# Antibody Fv recognition of a retrotransposon gag domain-containing protein

The target is the retrotransposon gag domain-containing protein from Austropuccinia psidii MF-1.

Target sequence: MSYSEKEALKQLPEASNWPKFSGSGEYDHMELIDYIDGLFIDVPSIPDYWITARLNTAFKGHASIWFTERKKFHGRRNWPWWKIQIFQKYSNGTWIYQKTMSFENAKYSVEKDP

Starting Fv, numbered sequentially along each chain: VH: EVQLVQSGPELKKPGASVKVSCKASGYTFKYYLMNWVRQAPGQGLEWMGWIYSYFGLTTYADDFKGRFVFSLDTSVSTAYLQISSLKAEDTAVYYCERPNKIGNWGQGTLVTVSS VL: DIQVTQSPSSLSASVGDRVTITCITSTDIKNGLNWYQQKPGKVPKLLISGASTLQPGVPSRFSGSGSGTDFTLTISSLQPEDVATYYCLQYSGKAWTFGQGTKVEIK

Predicted structure:
């Protein structure tokens, strides 16, 4: 582990402060995905395994059970792989439809604002 | 206001392929959902599936898995439906639809498959 | 896949009549259902989203009700311009499903 990588880690928020989601009730797994992608943008030298080793802290309830089972079955995987797994698991048709409608409504409201 | 403009009607023989385009005007969007809907002559609406711009995620109805392929070109805000190995029963109007408050549908593309 | 049973397949009513169209789903879809109107020779138009939310520009004589498995589109007073085929769409499942449609005509 390089000195540069150790310094980069000191700049990251603690994983306990990452967005969390439970996979039940109202949830937004894209908040977590976008947040972690943002960490790689802000600190490009982050080793991938440091993110994935801490990823379990972001899952609560049913999502934690799913994450644990998925990790046990598939072993060690990188963040791009996990990003796809999370998205595919929690992006059902209703969620995508409602997210699309919410964005279109916000755009319409801004354009119409007196 | 988003408008969806589809490519013109197609007359094809069985076994050929067709690619229908659906261009969205006046918009760029981080998350881009496009439904494809089929309506055979005199029949009801049939959901074919959707494509979502994030990861290029697609879902196809069972009857449309295989010969039907959705794609996007986000650089020109255009969705595509490609149908391979055309059959007579593929004769229909194909709509693209983008969810919003007013319901945004393309004008439809008639694909006619006849020998 | 979630099955949708729409009824009736057609109906004929007089101007001013109350018209009711139903969609029943095979599983609980909460409020994940839209209603569409397709006039002859026209593209479909969204009337109701989320089971009950009336879309902008849609006349107030249209209303949607229901949740779970039983859904109803109501036209409180049928008008000549309401001649159309009406469809429900469930979007709760991974695959989405249109109802078979209801053709509404004036007597």
């Amino acid at each position: 582990m390089s000195y540069s990588e150790k310094e980069a880690l000191k700049q990251l928020p603690e994983a306990s402060n990452w967005p969390k989601f439970s996979g039940s009730g109202e949830y937004d797994h894209m908040e977590l995905i976008d947040y972690i992608d943002g960490l790689f943008i802000d600190v490009p030298s982050i080793p991938d395994y440091w993110i994935t080793a801490r990823l379990n802290t972001a899952f609560k309830g049913h999502a934690s059970i799913w994450f644990t089972e998925r990790k046990k079955f598939h072993g060690r995987r990188n963040w791009p792989w996990w990003k796809i797994q999370i998205f595919q698991k929690y992006s059902n048709g209703t969620w995508i439809y409602q997210k699309t409608m919410s964005f279109e409504n916000a755009k319409y409201s801004v354009e119409k604002d007196p | 206001e988003v408008q969806l403009v589809q490519s013109g009607p197609e007359l094809k023989k069985p076994g050929a392929s067709v690619k229908v385009s659906c261009k969205a005007s006046g918009y760029t969007f981080k998350y881009y959902l496009m439904n494809w809907v089929r309506q055979a002559p005199g029949q009801g609406l049939e959901w074919m599936g959707w494509i979502y711009s994030y990861f290029g995620l697609t879902t196809y109805a069972d009857d449309f898995k295989g010969r039907f392929v959705f794609s996007l070109d986000t650089s020109v805000s255009t969705a595509y439906l490609q149908i391979s190995s055309l059959k007579a029963e593929d004769t229909a109007v194909y709509y693209c639809e983008r969810p919003n408050k007013i319901g945004n549908w393309g004008q439809g593309t008639l694909v006619t498959v006849s020998s | 896949d979630i099955q949708v049973t729409q009824s009736p397949s057609s109906l004929s009513a007089s101007v001013g009549d109350r018209v009711t169209i139903t969609c029943i789903t095979s599983t609980d879809i909460k409020n994940g259902l839209n209603w569409y109107q397709q006039k002859p020779g026209k593209v479909p138009k969204l009337l109701i989203s989320g089971a009950s939310t009336l879309q902008p520009g849609v006349p107030s004589r249209f209303s949607g009700s229901g949740s779970g498995t039983d859904f109803t589109l109501t036209i409180s007073s049928l008008q000549p311009e309401d001649v159309a085929t009406y469809y429900c769409l469930q979007y709760s499942g991974k695959a989405w499903t249109f109802g078979q449609g209801t053709k509404v005509e004036i007597k």

All structures here are computed, so every effect on binding is a prediction rather than a measurement.

Design 1. Heavy-chain F29I with light-chain G93V is predicted to diminish binding. In the parent, the best design so far, heavy-chain F29 rests against target F103 and light-chain G93 grazes target G93. The variant cannot be placed reliably on the target. Loss of an aromatic pairing or crowding by the valine could be responsible.

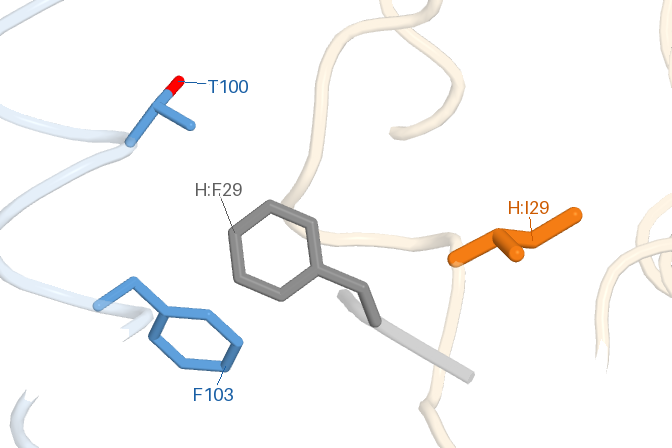
Heavy-chain F29I beside target T100 and F103, with the old side chain gray, the new one orange and the target residues blue. Here and below, any dashes link polar atoms that lie close in one sampled model; the text counts only contacts that most of the models share.

Design 2. With heavy-chain L57I and light-chain Y91V, the Fv is predicted to bind more weakly. The original leucine contacts target F87, while the tyrosine lies against target T94 and Y97 and hydrogen-bonds to T94 through its backbone. No dependable pose emerges, but valine is probably too small to cover the same surface as the ring.

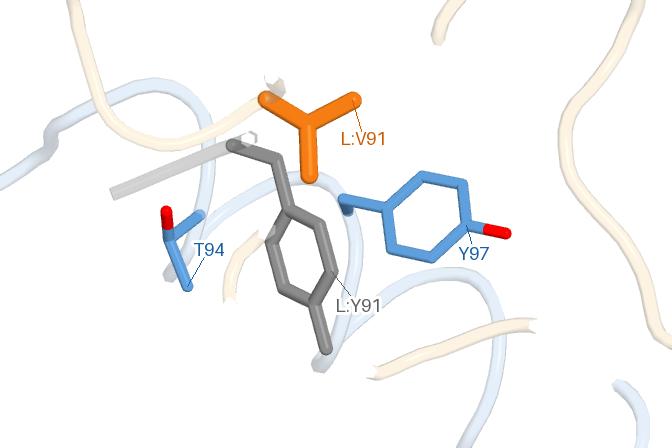
Light-chain Y91V with target T94 and Y97.

Design 3. Heavy-chain P99V/N100D is predicted to boost binding and becomes the parent. Valine keeps the proline's contact with target Y97 but loses M101, and aspartate puts a like charge near target E104, where asparagine had packed. Neither change explains the gain, which may come from a shift in pose. Heavy-chain Y32 now meets target T100 and hydrogen-bonds to E104, and heavy-chain L33 reaches target G93, although heavy-chain W50 leaves target I96.

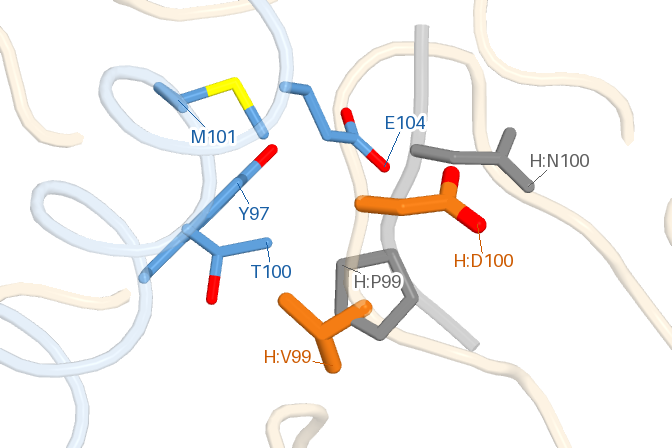
Heavy-chain P99V/N100D near target Y97, T100, M101 and E104, with the old binder laid onto the new pose.

Design 4. Combining heavy-chain Y52F with light-chain G32E/K94F is predicted to diminish binding greatly. Of the three original residues, only the tyrosine has steady contacts, with target F87 and I96. The variant has no trustworthy pose, so the missing hydroxyl cannot be separated from the changes in light-chain charge and bulk.

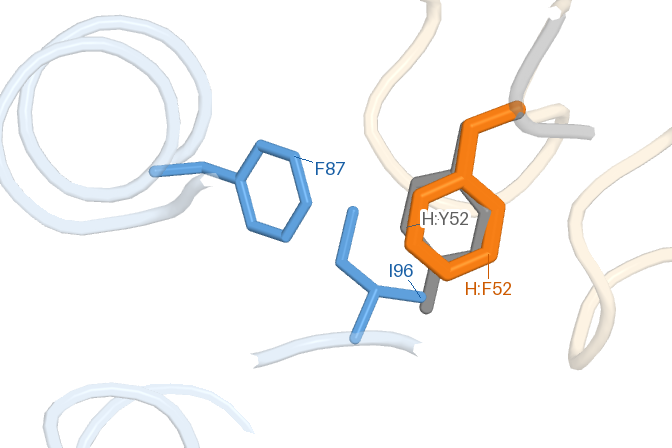
Heavy-chain Y52F near target F87 and I96, with the variant laid onto the parent's pose.

Design 5. An Fv carrying heavy-chain V99L and light-chain S92N is predicted to bind more weakly. The parent's valine sits against target Y97, and its serine makes a backbone hydrogen bond to target T94. Both replacements are larger and may fit poorly, though the new contacts are too uncertain to show this.

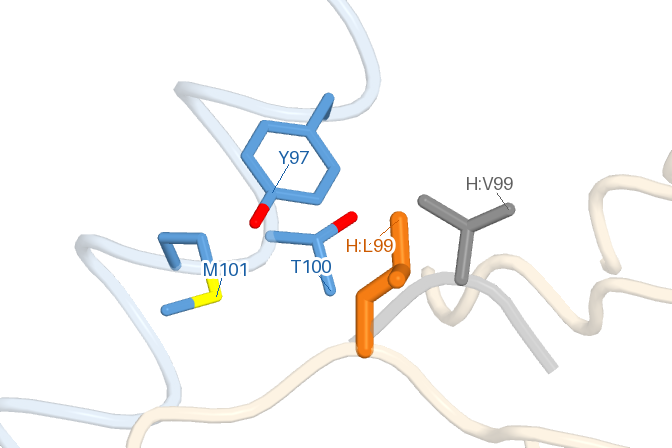
Heavy-chain V99L with target Y97, T100 and M101.

Design 6. Heavy-chain Y54K with light-chain Y91M/S92N is predicted to diminish binding. In the parent, heavy-chain Y54 contacts target M30 and hydrogen-bonds to D37. Both light-chain residues bond to target T94 through their backbones, and the light-chain tyrosine also covers target Y97. The variant's placement is unresolved, but trading two rigid rings for flexible chains plausibly costs packing.

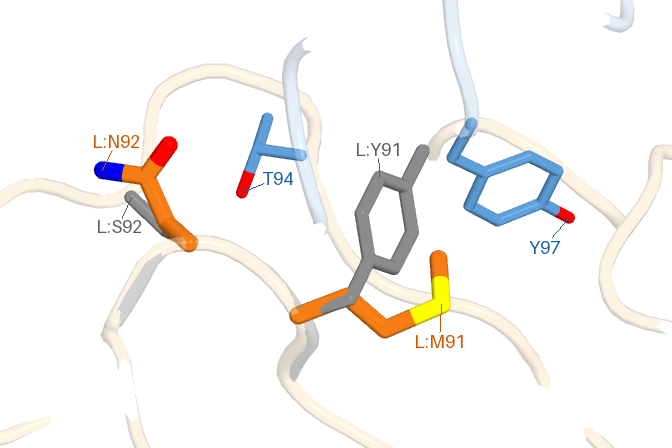
Light-chain Y91M/S92N near target T94 and Y97, with the variant laid onto the parent's pose.

Design 7. The light-chain S92Y/W96F variant is predicted to bind more weakly. It puts a bulky ring where serine's backbone bonds to target T94, and shrinks the ring lying against target G93 and Y97. Without a reliable model of the complex, either mutation could account for the loss.

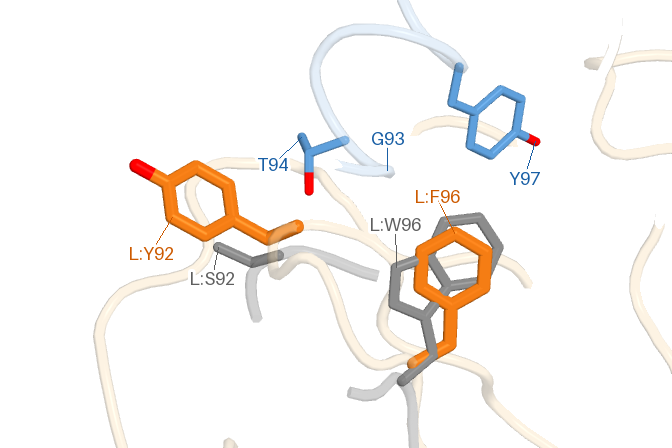
Light-chain S92Y/W96F near target G93, T94 and Y97, with the variant laid onto the parent's pose.

Design 8. Heavy-chain F55G/L57A with light-chain Y91M is predicted to diminish binding sharply. Between them, the two heavy-chain residues cover target K83, I84, F87 and Q88, while the tyrosine contacts target T94 and Y97. No convincing pose results. Glycine and alanine probably leave the helix around target F87 uncovered, and the methionine may add to the loss.

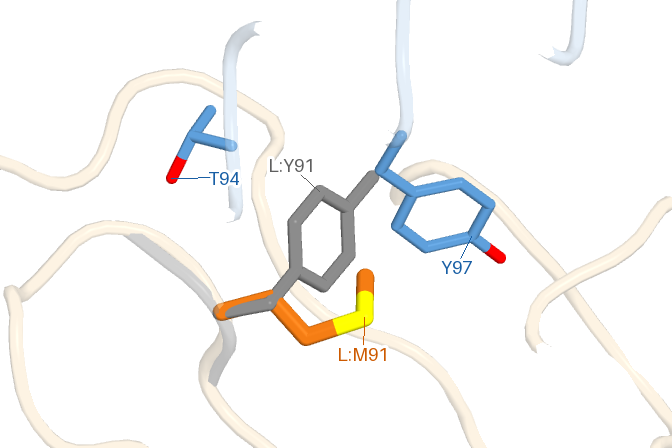
Light-chain Y91M near target T94 and Y97, with the variant laid onto the parent's pose.

Design 9. With heavy-chain Y52D/F55Y, the Fv is predicted to bind more weakly. Both original rings touch target F87, the tyrosine also reaching I96 and the phenylalanine K83 and I84. The new contacts are uncertain, but a carboxylate and an added hydroxyl would likely be costly to bury against this largely nonpolar surface.

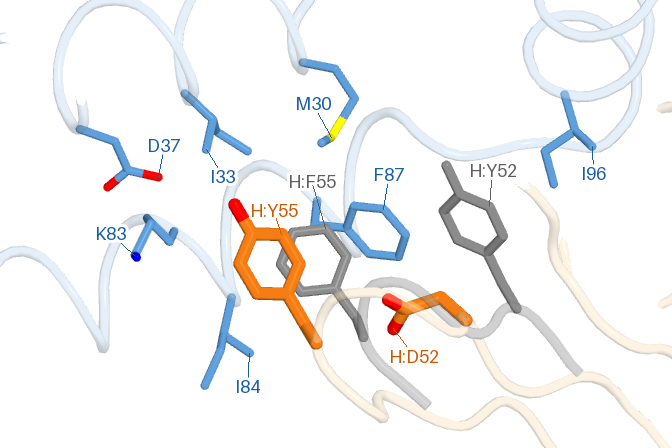
Heavy-chain Y52D/F55Y with target M30, I33, D37, K83, I84, F87 and I96.

Design 10. Heavy-chain V99Y/D100F is predicted to diminish binding greatly. The mutations remove the like charge beside target E104 but also replace the compact valine against target Y97. Two large adjacent rings may be more than this loop can accommodate, although no firm pose is available to confirm it.

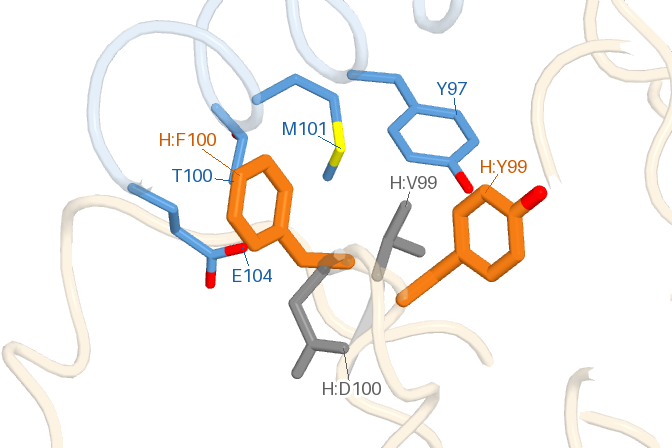
Heavy-chain V99Y/D100F near target Y97, T100, M101 and E104, with the variant laid onto the parent's pose.

Design 11. Light-chain K94F/W96F is predicted to boost binding, and both mutations are carried forward. Where lysine had no steady contact, light-chain F94 meets target S91, N92 and I96, while light-chain F96 retains target G93 and Y97. The pose shifts: heavy-chain Y31 gains target F103, heavy-chain Y54 hydrogen-bonds to target D34, and heavy-chain Y52 exchanges target I96 for M30. Heavy-chain L33 and W50 lose target G93. The added packing of light-chain F94 is a plausible source of the gain, but it is not isolated. Each mutation appeared earlier in a losing combination, in design 4 or 7.

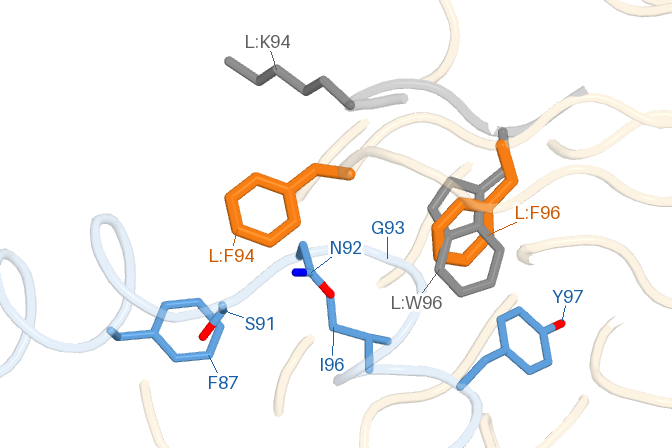
Light-chain K94F/W96F near target F87, S91, N92, G93, I96 and Y97, with the old binder laid onto the new pose.

Design 12. Given heavy-chain K30T and light-chain S92Y, the Fv is predicted to bind far more weakly. The parent's lysine forms a salt bridge with target D34, and its serine now shares a backbone hydrogen bond with target G93. The variant finds no reliable orientation. Threonine cannot keep the charge pair, and the tyrosine, also present in design 7, may crowd its site.

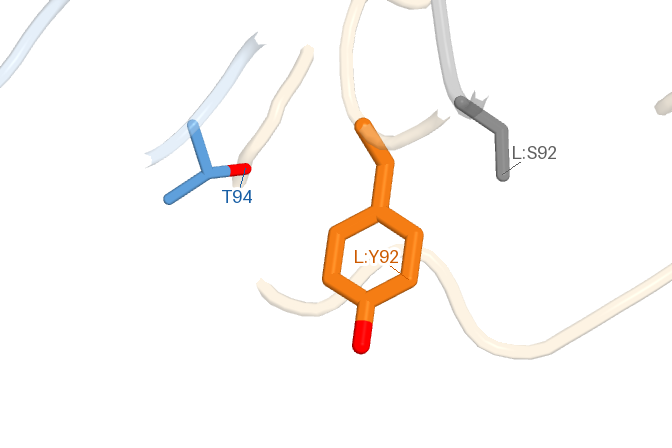
Light-chain S92Y with target T94.

Design 13. Heavy-chain Y52F with light-chain G32E/A95S is predicted to boost binding and gives the next parent. The phenylalanine keeps target M30 and F87 and adds W95. Where glycine only brushed target T94, glutamate hydrogen-bonds to that residue and to the backbone of target G93 and T94. Neither alanine nor serine makes steady contact at light-chain position 95. Light-chain F96 gains target I96, while light-chain Y91 and S92 lose their backbone-to-backbone bonds. The glutamate's bonds and the extra nonpolar packing may outweigh those losses. All three mutations of design 4 are now present, which suggests that their effect depends on light-chain F96, S95 or both.

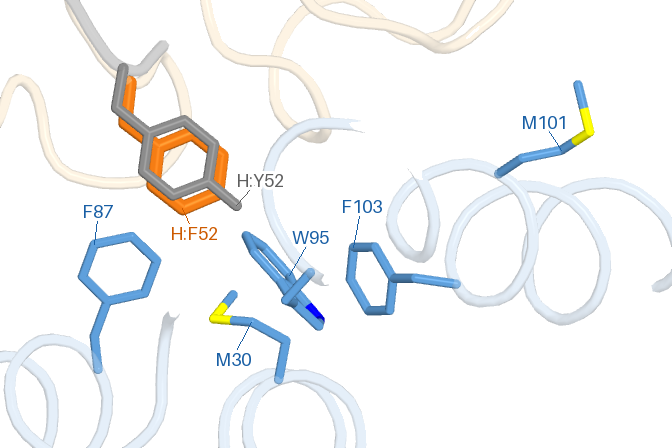
Heavy-chain Y52F with target M30, F87, W95, M101 and F103.

Design 14. The heavy-chain D100N/I102W variant is predicted to bind more tightly and replaces the parent. The restored asparagine only skims target I96 and Y97, much as aspartate skimmed Y97. Tryptophan lies against target D113, whereas isoleucine contacted M101. Elsewhere, light-chain E32 adds packing with target T94, and heavy-chain Y31 loses target K107. Either the broad indole surface or the removal of a negative charge could supply the gain.

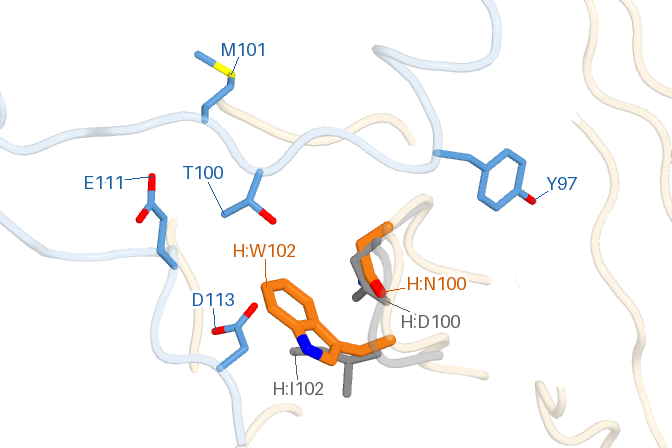
Heavy-chain D100N/I102W with target Y97, T100, M101, E111 and D113.

Design 15. Heavy-chain Y27E with light-chain F94W is predicted to diminish binding sharply. The glutamate makes only glancing contact with target Y108 and K112, where tyrosine had no steady partner. Tryptophan keeps target S91 and adds N92, but gives up F87, Q88 and I96. As the pose shifts, heavy-chain F52 and F55 lose target M30, although heavy-chain W50 and F52 gain target I96. The larger ring may not fit the space that phenylalanine fills.

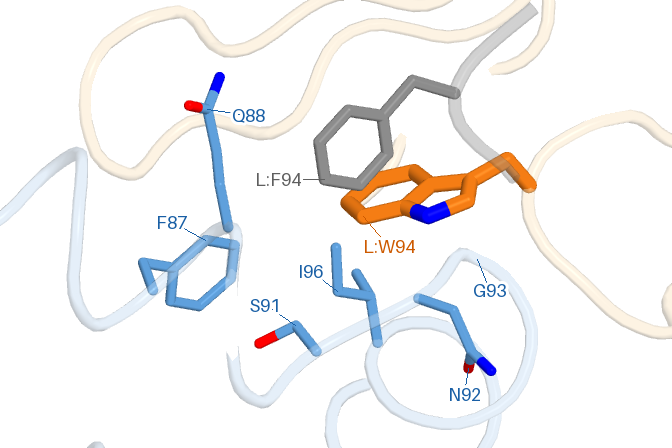
Light-chain F94W with target F87, Q88, S91, N92, G93 and I96.

Design 16. With heavy-chain Y54W/L57P and light-chain G50D, the Fv is predicted to bind much more weakly. The parent's tyrosine lies against target M30 and I33 and hydrogen-bonds to both D34 and D37. Its leucine contacts target F87, and its glycine grazes target Q98. The variant cannot be positioned with confidence. Tryptophan lacks the hydroxyl, proline may distort the loop, and aspartate adds charge at the rim, so any of the three could contribute.

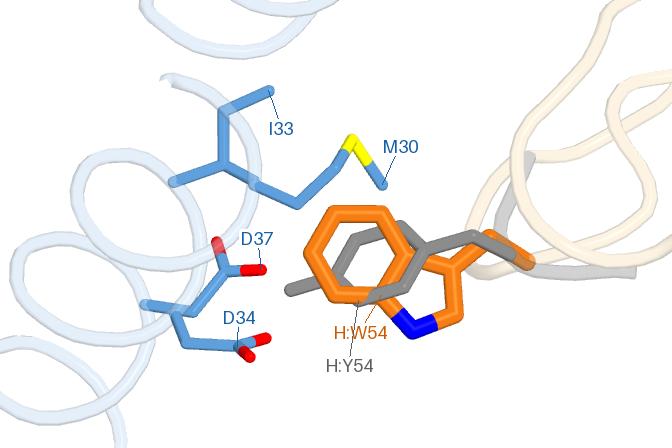
Heavy-chain Y54W with target M30, I33, D34 and D37.

Design 14 is the best overall and is predicted to bind far more tightly than the starting Fv, with moderate confidence in its modeled interface. It carries heavy-chain Y52F/P99V/I102W and light-chain G32E/K94F/A95S/W96F.

Final sequence: VH: EVQLVQSGPELKKPGASVKVSCKASGYTFKYYLMNWVRQAPGQGLEWMGWIFSYFGLTTYADDFKGRFVFSLDTSVSTAYLQISSLKAEDTAVYYCERVNKWGNWGQGTLVTVSS VL: DIQVTQSPSSLSASVGDRVTITCITSTDIKNELNWYQQKPGKVPKLLISGASTLQPGVPSRFSGSGSGTDFTLTISSLQPEDVATYYCLQYSGFSFTFGQGTKVEIK

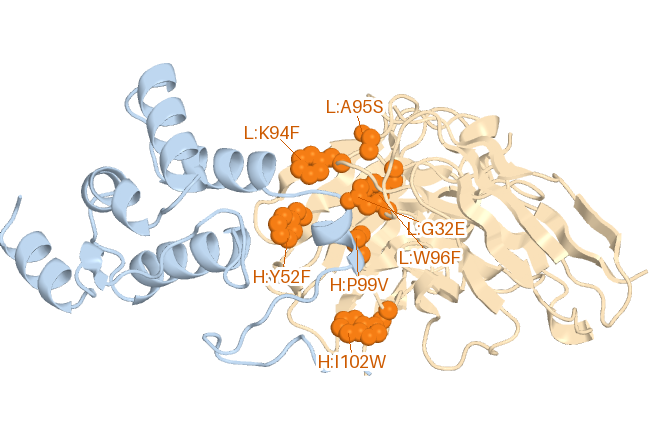
The final complex, with the target pale blue, the binder pale orange and the side chains that differ from the start as orange spheres.

The predictions favor nonpolar, mostly aromatic cover for target M30, F87, I96 and Y97. Heavy-chain F52, F55 and L57 and light-chain F94 surround target F87, while the compact heavy-chain V99 and the rings of light-chain Y91 and F96 meet target Y97. Polar partners complete the site: heavy-chain K30, Y31 and Y54 for the acidic patch at target D34 and D37, heavy-chain N35 and E97 for target Y97, and light-chain E32 for target T94. At target D113, heavy-chain R98 supplies a positive charge and heavy-chain W102 a broad ring.

The predictions disfavor designs that shorten or add charge to the side chains covering target F87, replace heavy-chain K30 or Y54, or remove the ring of light-chain Y91. The same holds for going beyond the size of valine at heavy-chain 99, serine at light-chain 92 or phenylalanine at light-chain 94. Because every mutation came with others, these preferences are inferences, and a mutation from a losing combination can still belong in a favored one.